# Designing a minibinder against a Flavonifractor phosphoesterase

The target was a phosphoesterase from Flavonifractor.

Target sequence: MKLVLFSDSHGNVANMADVVRLEHPDRVLHMGDLARDAEELARQFPDIPVTYVPGNCDGRRPDLPDERCFTLEGCKILMTHGHTYHVKMGPGAAIRAAREAGAGLLCFGHTHEALCEFQNGLWIVNPGAAGSLVQPTYAVAVLEEGGAVCYLSHI

Starting minibinder sequence: QMIYDTQFFVMVVTPVVVGGEPELDIRTRRKSDNLLVMEMRMPADDRKAFRRVLKVLYEMDEAAQ

This is the structural model for those sequences.
């Protein structure tokens, strides 16, 4: 199963659409800023599930959870924009939450700083800003039973 | 440093130390335009994780034919 991970698109749906056409993912995860961009991406690719959470720039979205925790291919995934964990001060609180949940993958955003590390059974991934005017990025997660590989890629 | 050179990609594996722990910094570029298409870090001693990275590299190379 192949996932494409986006965050911080800030209105640039075209960048994300180009990535979806290139990567042919089974699913997309979008970590917010903006949830509306994830909704528009889902409209353009109706055969590809898009799961998303709101970011700090999304305003009030009482219809959306601030985070999601679910399992795909035996990998438990915690997804958050990260502002509720104060990730600009460092990812430590989000990492602790992911480990307490027994996650194999933590996906977050907010900092616009791409990050992809495997530590003690946990992939720690910030796809960076899909909407960056300078260096737009995304991440890929390849899930199979009992394991995952995650990596950053440039748009 | 180790180099994995495929038909369409070059993957460079660089040993680093992060917080006192030995890790691998892995960077893969597409030969046609030098774009960085795969980047991550992992523990230097996790053979299973590295095998999975190699599998992804060769699958990317096969798909680019």
């Amino acid at each position: 199963m192949k996932l494409v991970l986006f965050s911080d698109s800030h209105g640039n749906v075209a960048n994300m659409a180009d990535v979806v056409r290139l990567e042919h993912p089974d699913r997309v995860l979008h970590m917010g800023d903006l949830a509306r961009d994830a909704e528009e991406l889902a409209r353009q690719f109706p055969d590809i599930p898009v799961t998303y959470v709101p970011g700090n720039c999304d305003g009030r979205r009482p219809d959306l959870p601030d985070e999601r925790c679910f399992t795909l291919e035996g990998c438990k995934i915690l997804m958050t924009h990260g502002h509720t964990y104060h990730v600009k001060m460092g990812p430590g609180a989000a990492i602790r939450a992911a480990r307490e949940a027994g996650a194999g993958l933590l996906c977050f955003g907010h900092t616009h700083e791409a990050l992809c590390e495997f530590q003690n059974g946990l992939w720690i991934v910030n796809p960076g800003a899909a909407g960056s005017l300078v260096q737009p990025t995304y991440a890929v997660a390849v899930l199979e039973e009992g394991g995952a590989v995650c990596y950053l890629s440039h748009i | 440093q180790m180099i994995y050179d495929t038909q369409f990609f070059v993957m460079v594996v660089t040993p680093v130390v992060v917080g006192g722990e030995p890790e691998l910094d892995i960077r893969t570029r597409r030969k046609s335009d030098n774009l960085l298409v795969m980047e991550m870090r992992m523990p230097a001693d996790d053979r299973k994780a590295f095998r999975r990275v190699l599998k992804v590299l060769y699958e990317m190379d096969e798909a680019a034919q």

All structures and effects on binding described here were computed predictions, best read as plausible estimates rather than measurements.

## The loop, the helix and the strands

Trial 1 made the mutation L35H in a binder loop, and predicted engagement of the target intensified. The leucine had simply rested against target H154. Histidine kept that contact and added a hydrogen bond to the backbone of H154, which probably explained the gain. L35H entered the working design.

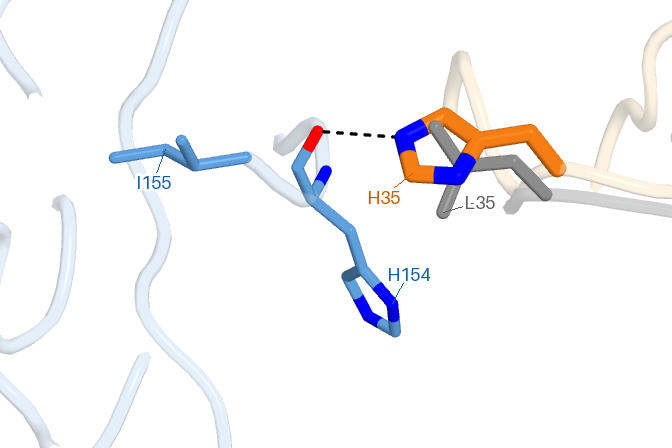
L35H beside target H154 and I155, with the old side chain gray, the new one orange and target residues blue. The close-ups each come from a single predicted structure, whose polar contacts are dashed; only those that persist from model to model count as bonds in the text.

Trial 2 tested R52L in the binder's helix, and the variant was predicted to perform far worse than the working design. Arginine had lain against target G147 and V149, and leucine touched both, plus A148. However, binder A49 lost contact with target F118 and binder V56 with V149, suggesting that the helix sat less well. A new hydrogen bond from binder K48 to the target's G146 backbone did not make up for this, and R52 stayed.

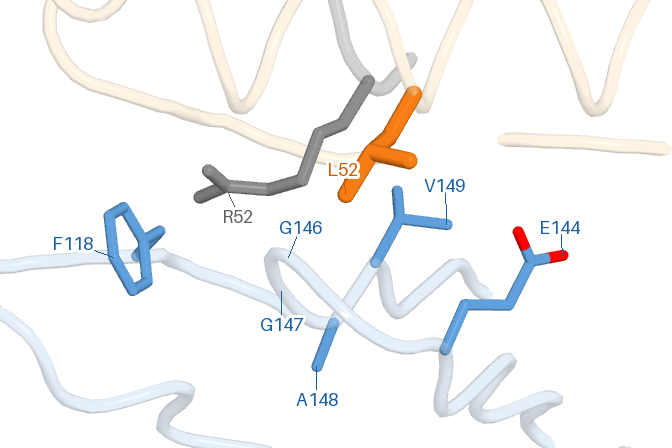
R52L with target F118, E144 and G146 to V149.

In trial 3, the modelled interaction benefited from E23K, in the binder's third strand. The glutamate had placed its negative charge near target E117, whereas lysine formed a salt bridge there. A likely repulsion had become an attraction, and K23 was carried forward.

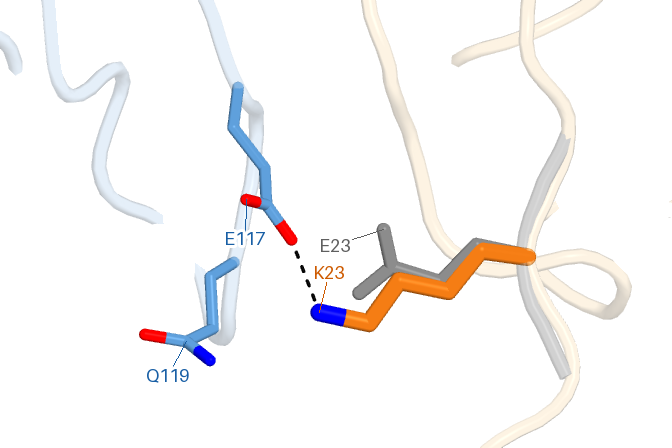
E23K near target E117 and Q119.

Trial 4 introduced M38F in the fourth strand; relative to the working design, predicted binding deteriorated sharply. Methionine had packed against target Y151. Phenylalanine reached both Y151 and V149, but binder M40 lost its own contact with Y151. The rigid ring may have crowded its neighbor, and M38 was retained.

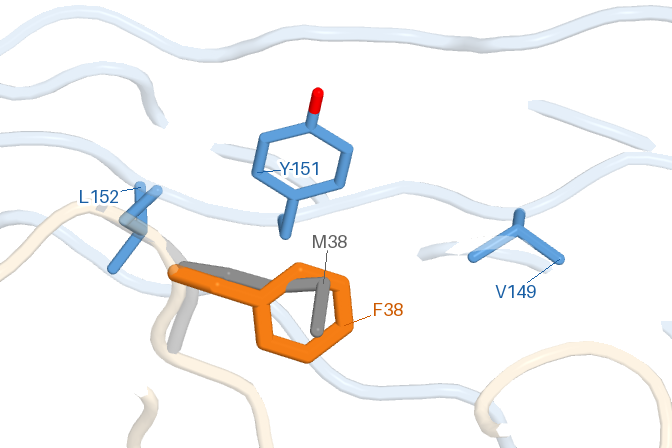
M38F with target V149, Y151 and L152.

Trial 5 returned to R52L, now alongside K23, and computed binding again fell far below the working design. Here arginine had donated a hydrogen bond to the backbone of target G146 and touched G147. Leucine contacted G147 and V149 but could not make that bond. Both trials suggested that this target loop suited a long side chain with a polar tip, so R52 remained.

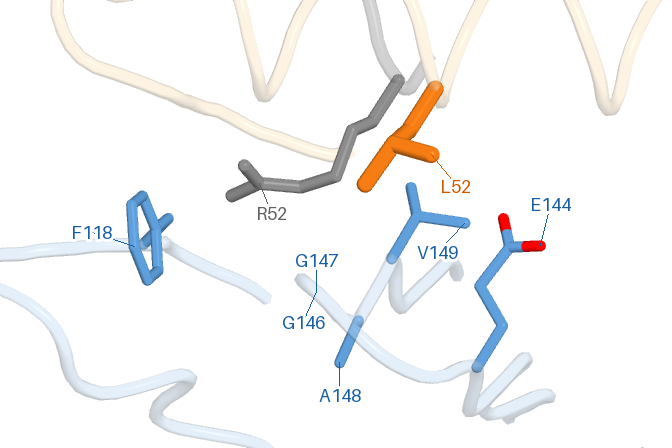
R52L beside target G146 to V149, with F118 and E144 also drawn.

Trial 6 combined H35I, K55Y and V56M, and predicted engagement waned greatly. Isoleucine gave up the hydrogen bond and packing that H35 had made with target H154. On the helix, tyrosine abandoned the salt bridge from K55 to target E144, while methionine at 56 touched target V142 and V149 in place of V149 and Y151. Any of these changes could have contributed, and none was kept.

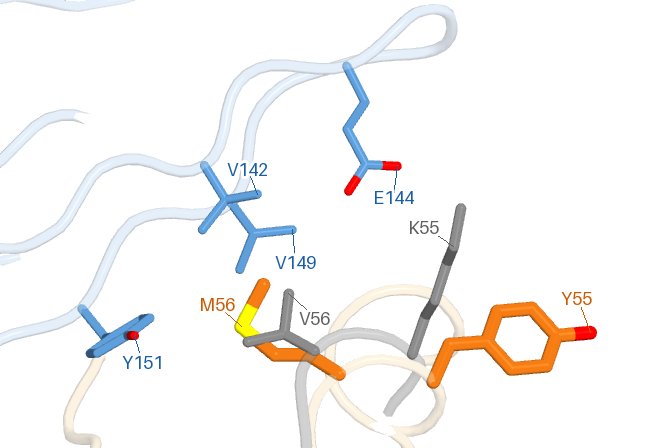
V56M and K55Y with target V142, E144, V149 and Y151.

## The fourth strand and its surroundings

In trial 7, the M38V variant performed far worse than the working design in the prediction. Valine still touched target Y151, and binder E39 even gained contacts with target L152 and H154, so the contacts did not explain the loss. Since both a ring and a short branched side chain had fared poorly, methionine's length and flexibility perhaps mattered. It stayed in place.

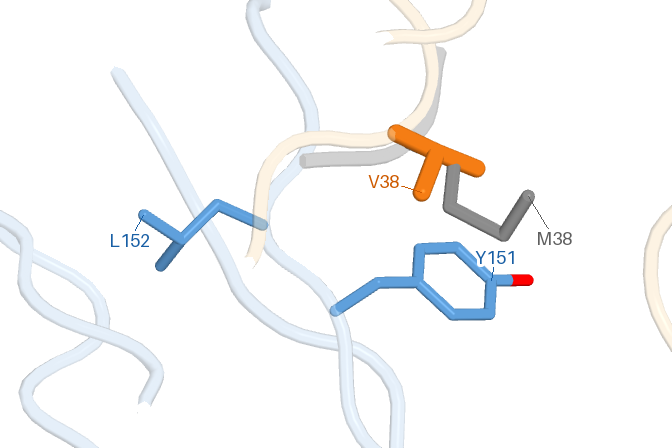
M38V beside target Y151 and L152.

Trial 8 tested the loop mutation S32R, and the modelled interaction was essentially unaffected. Neither serine nor arginine made a lasting contact with the target, so the added charge apparently had no partner. The working design kept S32.

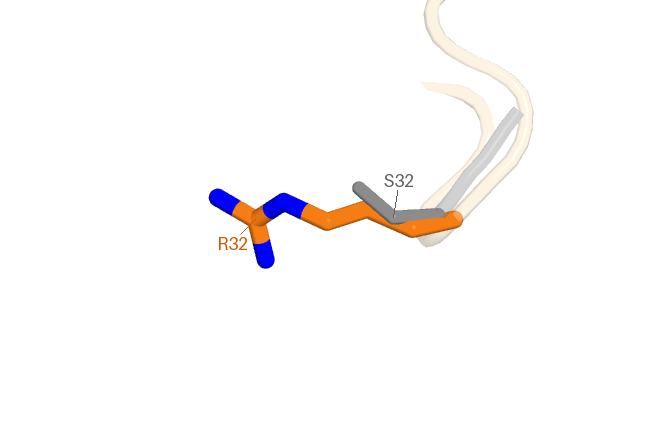
S32R, with no target residue near enough to be drawn.

Trial 9 brought together E39L, M40Y and R41D, and expected binding deteriorated drastically. In the working design, binder E39 had made backbone hydrogen bonding with target L152, and R41 with C116 and F118, while M40 packed among C116, W123 and Y151. The variant could not be placed reliably on the target, leaving its contacts unknown. Tyrosine may have been too bulky, or aspartate repelled by target E117, but the causes could not be separated. All three mutations were discarded.

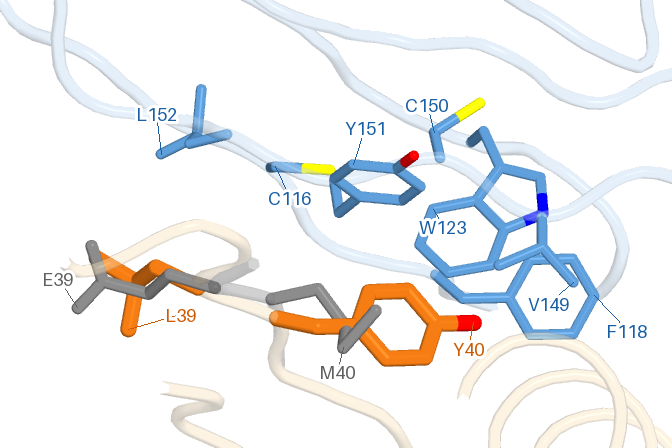
M40Y and E39L laid onto the earlier design's pose, with target C116, F118, W123 and V149 to L152.

With L36F, in trial 10, predicted binding held steady. Like leucine, phenylalanine lay against target H154 and bonded to it backbone to backbone, an interaction that needed no particular side chain. New hydrogen bonds from binder E39 to target H154 and from binder R52 to the A148 backbone brought no clear advantage, so L36 remained.

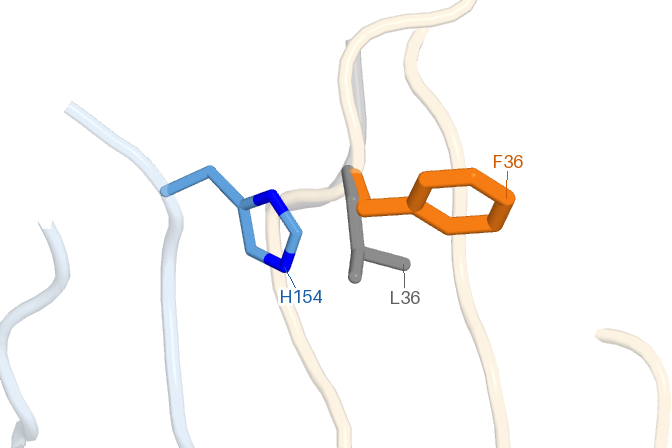
L36F against target H154.

## The aromatic patch and the edges of the interface

Trial 11 combined M40L, K48E and A49M, and computed engagement intensified. Leucine at 40 kept methionine's contacts with target W123 and Y151 but let go of C116. Position 48 had no stable contact as either lysine or glutamate. On the helix, A49 had touched only target F118, whereas methionine reached W123 as well. Fuller hydrophobic packing against these rings was a plausible explanation, although no mutation was tested alone. All three joined the working design.

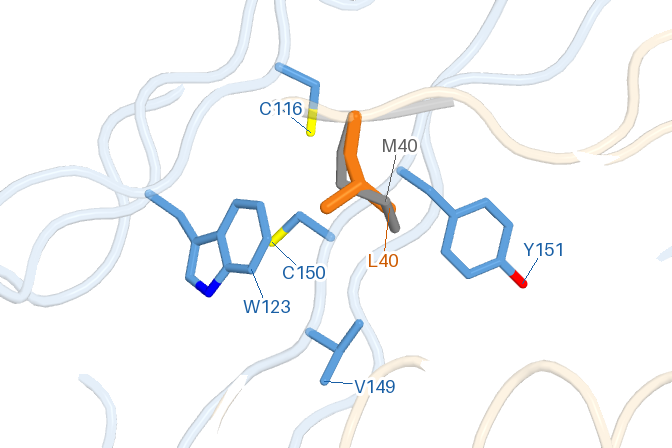
M40L with target C116, W123, V149, C150 and Y151.

In trial 12, the K55R variant was predicted to perform on par with the working design. Lysine had formed a salt bridge with target E144, which arginine only grazed. Either a nearby positive charge sufficed or the bridge contributed little. K55 was kept.

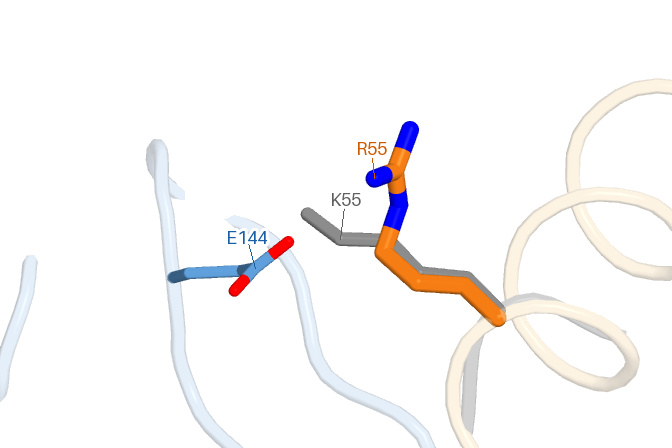
K55R near target E144.

Trial 13 tried L36I, which left the modelled interaction about the same. Isoleucine preserved both the backbone hydrogen bond and the packing with target H154, while binder E39 picked up contacts with L152 and H154. The position appeared tolerant of different hydrophobic shapes, and leucine stayed.

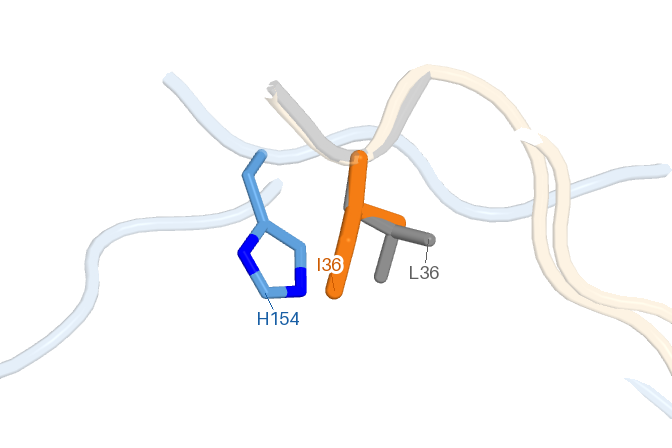
L36I against target H154.

Trial 14 placed a charge at the same position with L36R, and predicted binding deteriorated. Arginine left target H154 for another patch, touching target L22 and forming a salt bridge with the target's E23, but also approaching the positive charge of target K2. Binder H35 lost both its interactions with H154. The new salt bridge seemed to come at the cost of the loop's hold, and the mutation was dropped.

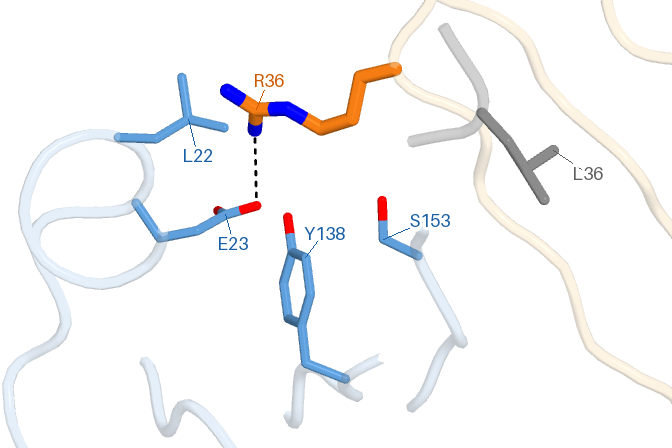
L36R with the old binder laid onto the new pose, showing target L22, E23, Y138 and S153.

With K23S, in trial 15, expected binding held roughly level. Serine lost the salt bridge to target E117, but binder R41 formed one in its place. This suggested that the earlier gain from E23K owed much to removing the negative charge, although R41 may also have compensated. K23 was retained.

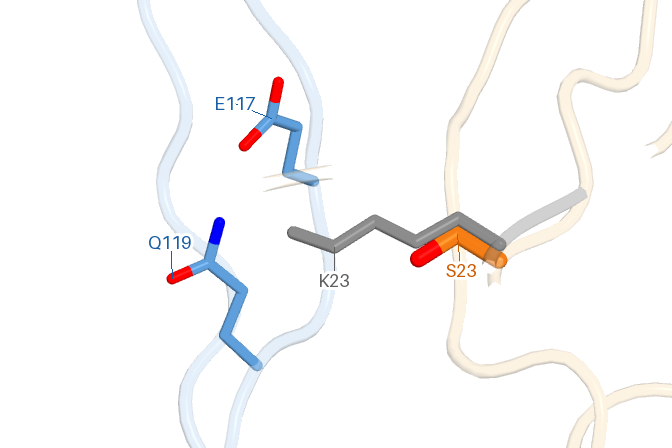
K23S near target E117 and Q119.

Trial 16 combined V37I, L40N and V56A, and predicted engagement waned. Isoleucine kept valine's backbone hydrogen bond to target S153. Asparagine at 40 touched target C116 and W123 and bonded to the C150 backbone, but lost Y151. Alanine at 56 also lost Y151 and only brushed V149. Thinner hydrophobic cover over Y151 was a likely cause, though it could not be assigned to one mutation, and the set was not adopted.

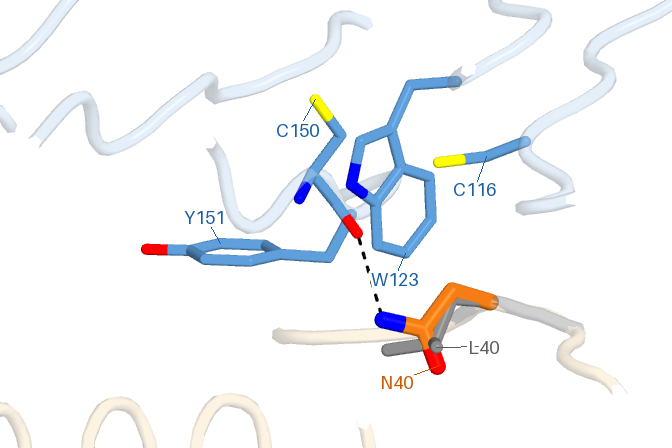
L40N with target C116, W123, C150 and Y151.

## What the target wanted from a binder

The best design was that of trial 11, carrying E23K, L35H, M40L, K48E and A49M. Its interface was modelled with confidence, and it was predicted to bind far better than the starting design.

Final sequence: QMIYDTQFFVMVVTPVVVGGEPKLDIRTRRKSDNHLVMELRMPADDREMFRRVLKVLYEMDEAAQ

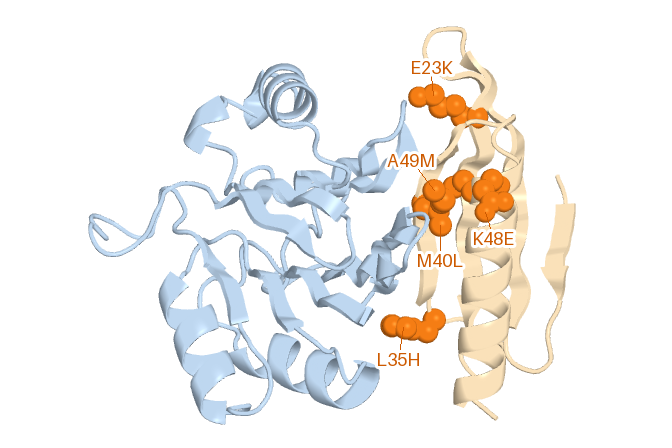
The final complex, with the target pale blue, the binder pale orange and side chains that differ from the start as orange spheres.

The predictions favored a binder whose loop and fourth strand, through the backbones of residues 36, 37, 39 and 41, hydrogen bonded to target H154, S153, L152, C116 and F118. Beside these bonds, they favored hydrophobic cover for target F118, W123, V149 and Y151, supplied by binder M38, L40, P43, M49 and V56. Position 38 did best with methionine, while 36 accepted leucine, isoleucine or phenylalanine.

At the edges, the predictions favored histidine at 35 and arginine at 52, each able to hydrogen bond to the target's backbone. Position 23 did well with lysine or serine near target E117, and 55 with lysine or arginine near E144. They argued against glutamate at 23, arginine at 36, phenylalanine or valine at 38 and leucine at 52. Less certainly, because the mutations came in groups, they also discouraged a bulky or polar residue at 40, an acid at 41 and replacement of the valine at 56.